Scientist: The target is an anti-sigma-factor antagonist from Kosmotoga, or possibly one domain of it: MIKELVIDQDRFTASSCSELLSTIEKLTDFDILALNMKNVQLIDSSGVATLLILRRKLEFKGKRLVILSPTPNVKRVFMIMGINKVLEIVDNLSEVSDNREKK

The starting nanobody, numbered sequentially like the target, is: QVKLQQSGGGLVQPGGSLRLSCAASESNFSFQFYGWYRQAPGNQRELVATIYDDDETDYADSVKGRFTISRDNAKNTVYLQMNNLEPGDTAVYYCNLIPFSGDAPVEEYWGQGTQVTVSS

Modelled complex:
Amino acid sequence: MIKELVIDQDRFTASSCSELLSTIEKLTDFDILALNMKNVQLIDSSGVATLLILRRKLEFKGKRLVILSPTPNVKRVFMIMGINKVLEIVDNLSEVSDNREKK
Amino acid sequence: QVKLQQSGGGLVQPGGSLRLSCAASESNFSFQFYGWYRQAPGNQRELVATIYDDDETDYADSVKGRFTISRDNAKNTVYLQMNNLEPGDTAVYYCNLIPFSGDAPVEEYWGQGTQVTVSS
Repeated sequence: MIKELVIDQDRFTASSCSELLSTIEKLTDFDILALNMKNVQLIDSSGVATLLILRRKLEFKGKRLVILSPTPNVKRVFMIMGINKVLEIVDNLSEVSDNREKK
Repeated sequence: QVKLQQSGGGLVQPGGSLRLSCAASESNFSFQFYGWYRQAPGNQRELVATIYDDDETDYADSVKGRFTISRDNAKNTVYLQMNNLEPGDTAVYYCNLIPFSGDAPVEEYWGQGTQVTVSS
């Protein structure tokens, strides 16, 4: 079960953290959270930290985090920072495997 | 390159306690997440405890109240105190570090693993 959540902010920074985590705590009935970042033009170190915190919180519930459709600017930051090694990043949902870590 | 050296572990009776240690080779990061994972034979690796950069902690439901993660920043070491151990806690335990600094790419580092066996 994939649940998609669209980030409506063009800047994903420290002020985004608590609101996003609170929203996600209310979500039920999913195995994979696809965080759609198509509208995000800027991410800073606080935003990256928020994504890593979210990954850990979902892992405790046996759930996966997937970053969906990052913009070219955000994708460049992710590649420079090596975020692709610690977060699953896809351009579209067809790239997501339900049992990737089990296989 | 960060290296994680684990120590502790072993054989213990049900109800017993163990303390695991994991020393990191460096600590010059803007922030860092430590975690303890475990893997029993035939199972997937499971996250059991995390300590965040602000010292907030999270635990898997199966270990809450029994396990405590902590760290000593002066020694670059994270610990897992395991109390009231049960046979279901038998696994190889791995420490994990996700460091973040402005000077280096983020990377996930794993310790070598420590066997914990709980049996009568």

Colleague: All the structures and changes in binding here come from computation, not measurement.

Scientist: The first step combines Y34R, G35Y and F100Y in the binder. Should that be avoided?

Colleague: Yes, predicted binding drops sharply. In the starting design, Y34 and G35 of CDR1 only graze target R56, while F100 of CDR3 rests against target S45, V48 and M81. The variant has no reliable pose. A tyrosine may not fit where glycine was, but the three effects can't be separated. The starting design remains the current lead.

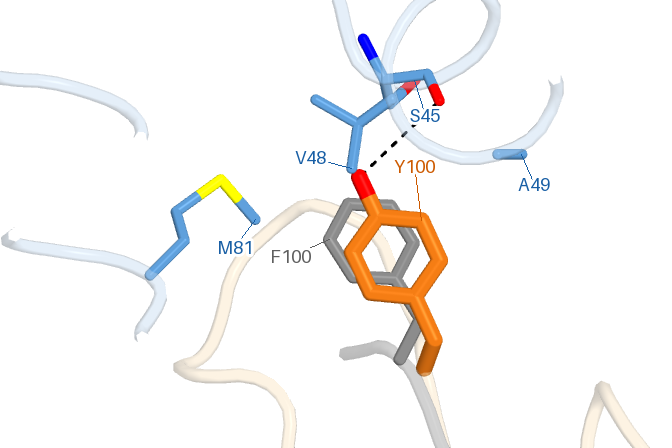
F100Y beside target S45, V48, A49 and M81, with the old side chain gray, the new one orange and target residues blue. The close-ups each come from a single predicted structure, whose polar contacts are dashed; the text goes by what most predictions agree on, which may be fewer bonds.

Scientist: What's the verdict on Q32N?

Colleague: Neutral, with predicted binding unchanged. Neither amide at this CDR1 position keeps contact with the target. Binder Y34 gains a backbone hydrogen bond to target R56 without evident benefit, and Q32 stays.

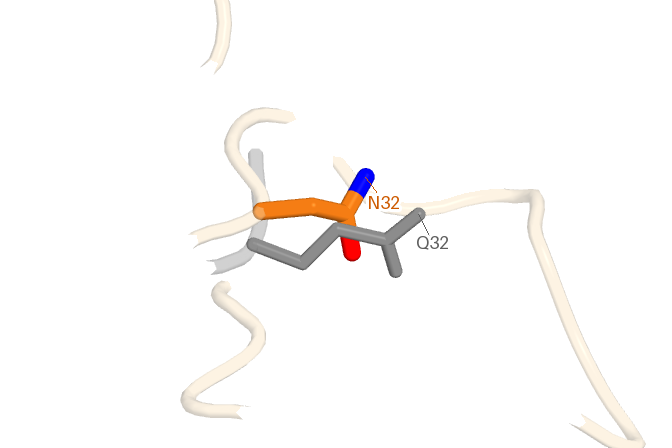
Q32N, with no target residue near enough to draw.

Scientist: Is F100V worth pursuing?

Colleague: Not for binding, which is predicted to stay about level. Valine only brushes target S45, V48, L52 and M81, where the ring made fuller contact, while binder A60 picks up target F60. That gain may offset the loss, or the ring may be dispensable. F100 is kept.

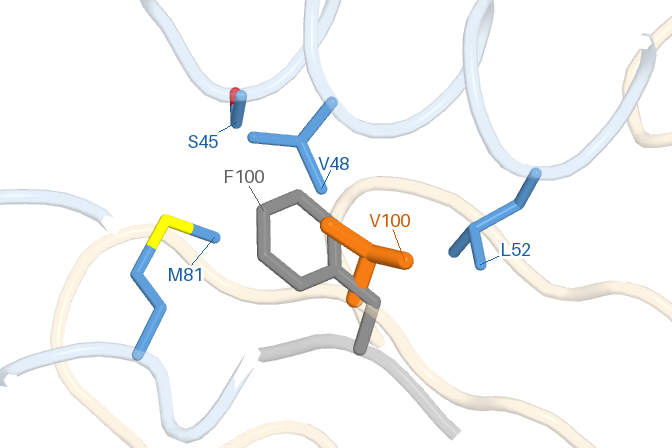
F100V with target S45, V48, L52 and M81.

Scientist: Are Y52F, Y59G and E108W together predicted to strengthen or weaken binding?

Colleague: To weaken it greatly. In CDR2, Y52 lies against target I53 and R56, and Y59 skims target F60. In CDR3, E108 forms a salt bridge with target R55. Tryptophan can't supply that charge, and glycine may loosen the fold, but with no dependable pose the cause stays open. All three are dropped.

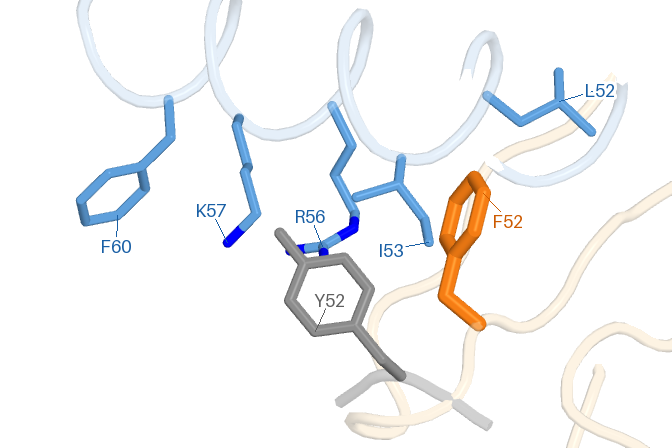
Y52F with target L52, I53, R56, K57 and F60.

Scientist: Does E56D make a stronger binder than the current lead?

Colleague: No, they're predicted to be equivalent. This CDR2 position has no lasting target contact with either acid, so the starting design stands.

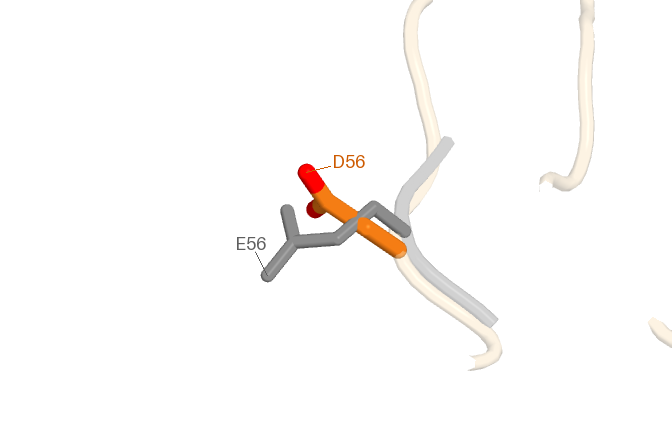
E56D, with no target residue in drawing range.

Scientist: Should F33I be avoided?

Colleague: No, it gives a large boost in predicted binding and becomes the current lead. The CDR1 isoleucine sits against target L52 and I53, just as phenylalanine did. What changes is the surroundings: binder F31 now reaches target I53, and binder L47 and T50 settle against target R56. The smaller, branched side chain probably keeps the hydrophobic contact while letting its neighbours come closer.

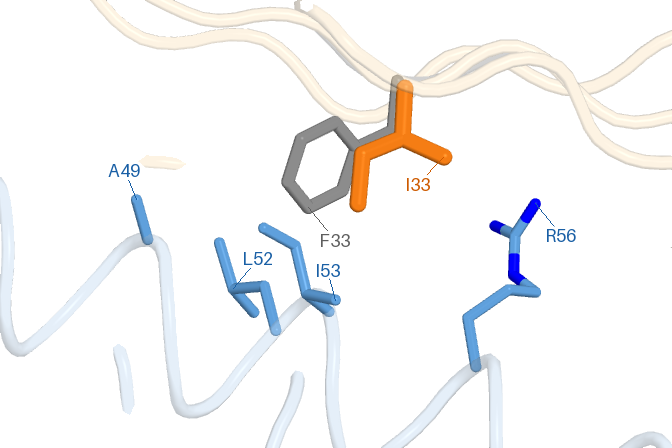
F33I with target A49, L52, I53 and R56.

Scientist: What's the verdict on E56D in this background?

Colleague: Neutral in the prediction. Binder E56 now has a salt bridge to target K57, which aspartate, one carbon shorter, hardly reaches. The bridge seems to add little, perhaps because binder D58 also pairs with that lysine. E56 stays.

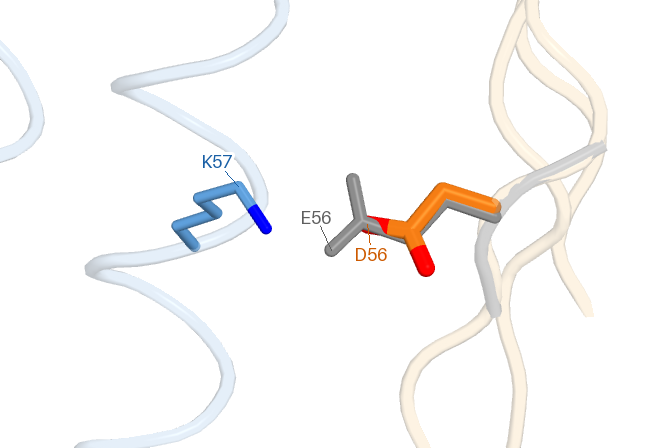
E56D beside target K57.

Scientist: Is F31E worth pursuing?

Colleague: No, it's predicted to bind far worse, so F31 stays. That CDR1 ring covers target A49, L52 and I53, whereas glutamate manages only a glancing touch on A49. The likely cost is losing hydrophobic contact and putting a charge beside a nonpolar patch. With just one substitution, the loss can be traced to this position.

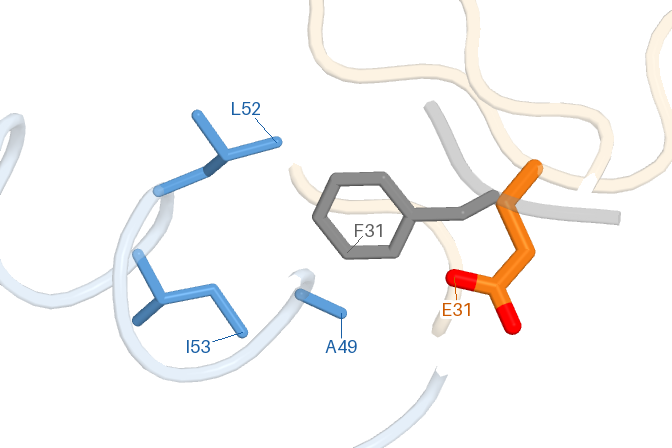
F31E with target A49, L52 and I53.

Scientist: Would Y34G, F100A and E108R together strengthen or weaken binding?

Colleague: They're predicted to weaken it severely. In the current lead, Y34 grazes target R56, F100 contacts target V48, A49, L52 and M81, and E108 pairs with target R55. The variant adopts a different pose, in which none of the three positions holds a contact. Alanine gives up hydrophobic surface and arginine could repel R55, though neither is tested alone. The set is discarded.

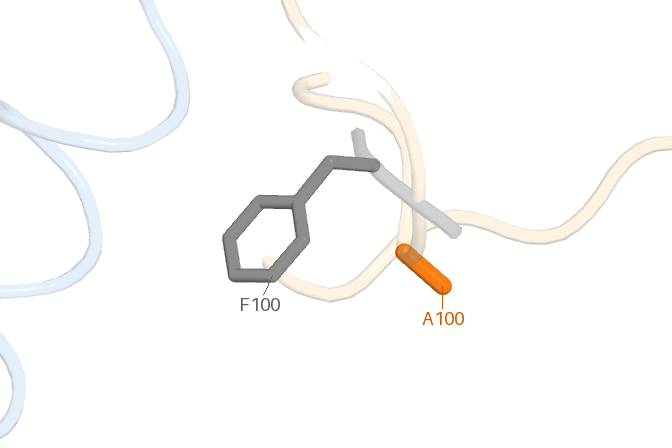
F100A, with the old binder laid onto the new pose and no target residue near enough to draw.

Scientist: Is the variant with I98V, P99A and G102S a stronger binder than the current lead?

Colleague: Yes, it's predicted to be stronger, and all three CDR3 substitutions carry forward. I98 only skimmed target L52, R55 and R56, whereas V98 sits firmly against L52. Positions 99 and 102 make no steady contact before or after. Further along the loop, binder P105 gains target M81 and binder V106 gains target L52. The loop may fit the hydrophobic surface better, but no single substitution can take the credit.

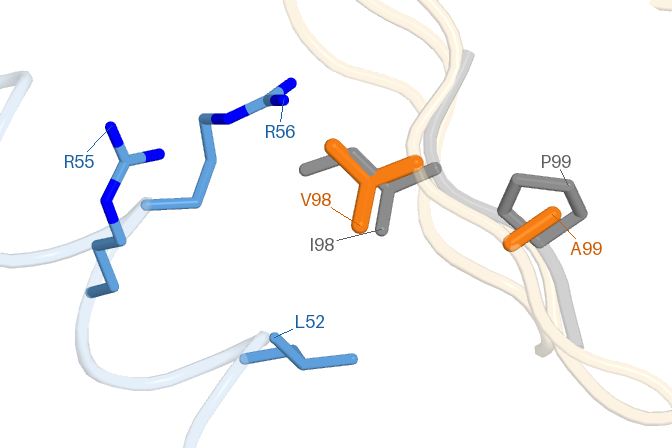
I98V and P99A with target L52, R55 and R56.

Scientist: Should the combination of Y52W, E56D and D58W be avoided?

Colleague: Yes, predicted binding falls steeply, and no credible pose emerges. In the current lead, Y52 lies along target I53, R56 and K57. Binder E56 and D58 both form salt bridges with K57, and D58 also contacts target F60. E56D alone was tolerated earlier, so I suspect crowding by the tryptophans or the loss of both bridges at once. None is kept.

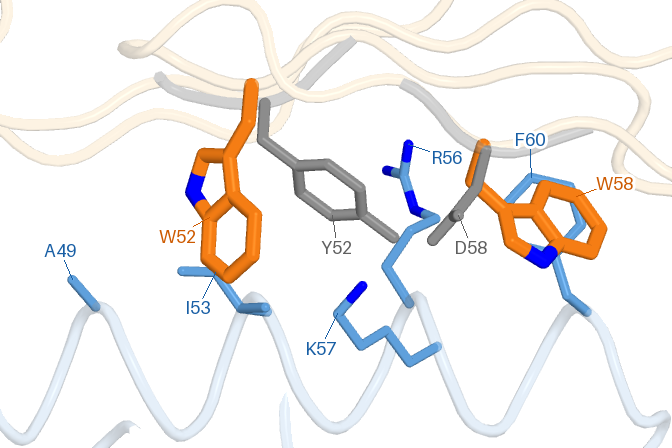
Y52W and D58W, with the variant laid onto the earlier design's pose, beside target A49, I53, R56, K57 and F60.

Scientist: What's the verdict on S30T, Q32N and E56D?

Colleague: Neutral, as modelled binding is much the same. The two CDR1 positions stay clear of the target. Aspartate again gives up the bridge to target K57, while binder I33 adds a contact with target R56. The current lead holds.

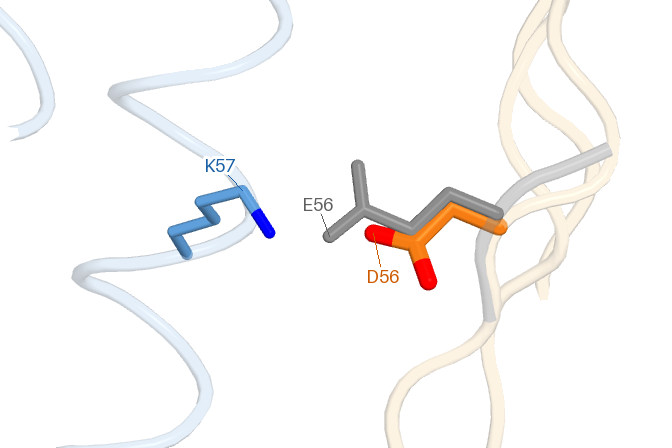
E56D from this step, next to target K57.

Scientist: Is E56D with D103S and A104S worth pursuing?

Colleague: Not for binding, where the prediction hardly moves. The bridge to target K57 fades to a light touch, and CDR3 positions 103 and 104 have no steady partner with either the old residues or serine. These aren't retained.

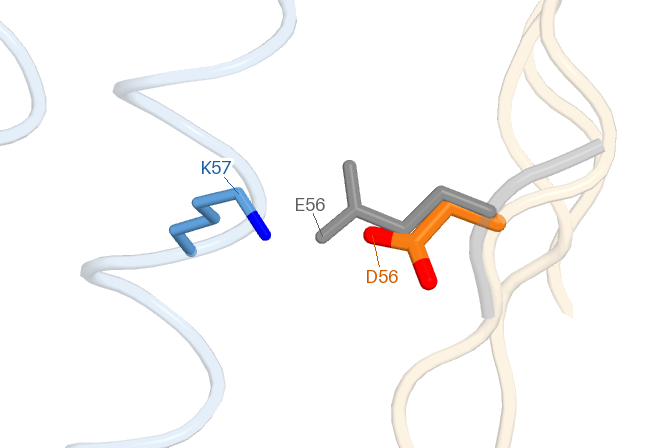
E56D near target K57.

Scientist: Are S30T, E56D and E107G predicted to strengthen or weaken binding?

Colleague: Neither; it stays about the same. Position 30 remains out of contact, but two salt bridges go: binder E56 to target K57, and E107 in CDR3 to target K85. Exposed charge pairs compete with water, which may explain why they count for so little. The current lead is unchanged.

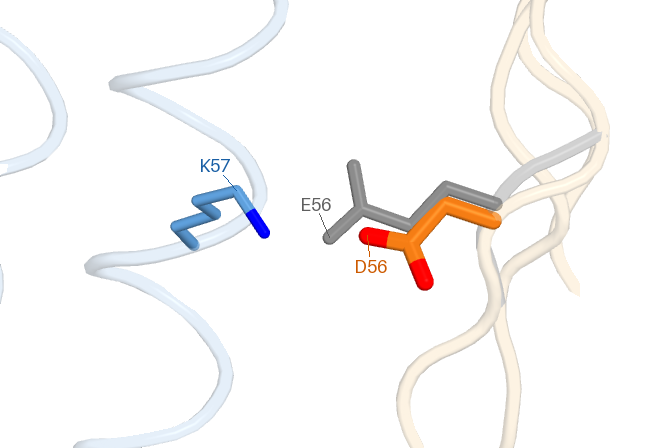
E56D with target K57.

Scientist: Does D54N make a stronger binder than the current lead?

Colleague: No, an equivalent one by prediction. It removes a CDR2 charge, but neither side chain engages the target, and D54 stays.

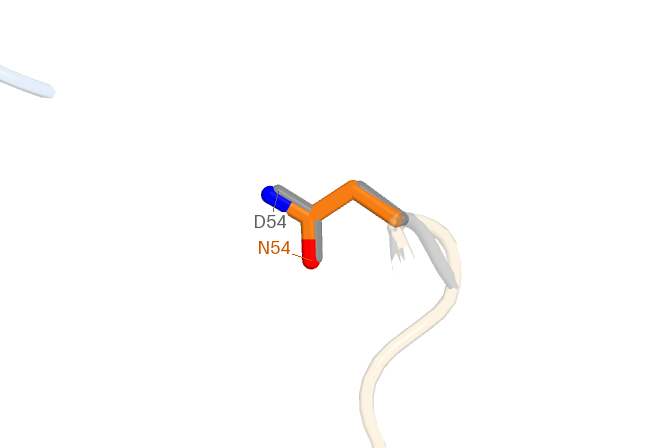
D54N, with no target residue close enough to show.

Scientist: Should S30T, D53H and D103S together be avoided?

Colleague: Not necessarily; they're predicted to be neutral. These positions, one in each CDR, lack steady target contacts before and after, which fits that result. They aren't carried forward.

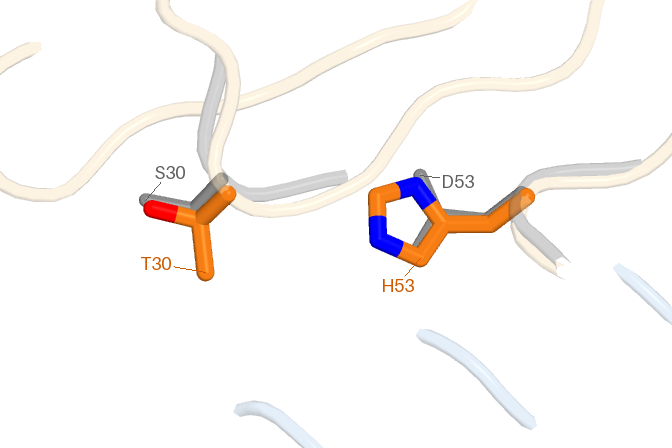
S30T and D53H, with no target residue in drawing range.

Scientist: Which design comes out best overall?

Colleague: The one with F33I, I98V, P99A and G102S. It's predicted to bind far better than the start, with a confidently modelled interface.

Its sequence is: QVKLQQSGGGLVQPGGSLRLSCAASESNFSFQIYGWYRQAPGNQRELVATIYDDDETDYADSVKGRFTISRDNAKNTVYLQMNNLEPGDTAVYYCNLVAFSSDAPVEEYWGQGTQVTVSS

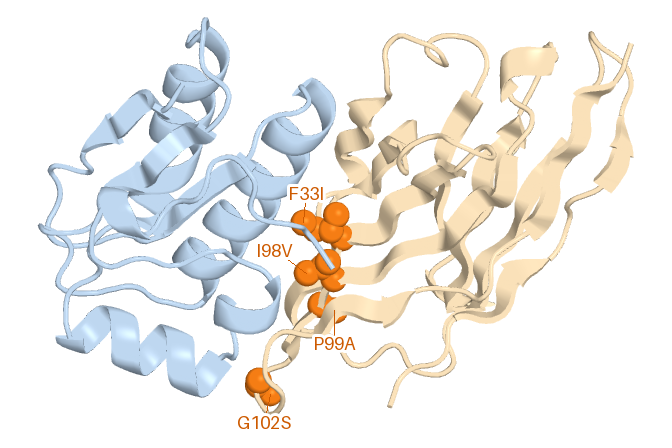
The whole final complex, with the target pale blue, the binder pale orange and side chains that differ from the start as orange spheres.

Scientist: So what does this target want from a binder?

Colleague: The predictions favor well-fitted hydrophobic side chains over its helical surface. Target A49, L52 and I53 take a large nonpolar residue at binder position 31, with isoleucine preferred to phenylalanine at 33. Binder V98, F100, P105 and V106 extend that coverage across target V48, L52, M81, I83 and V86, and V106 adds backbone hydrogen bonds to target M81 and K85. Valine was tolerated at position 100 in the starting design.

Alongside, the best model uses polar groups: binder T50 and N96 hydrogen-bond to target R56, binder Y37 does so to target E59, and binder D58 pairs with target K57. Binder L47 and Y52 rest against this same stretch. The salt bridges from binder E56 and E107 look optional, and conservative changes away from the interface offer little.

The clearest thing to avoid is an acid at binder position 31. The predictions also discourage tryptophans at 52 and 58, and combinations that replace binder Y34 or E108, though those warnings rest only on substitutions made in groups.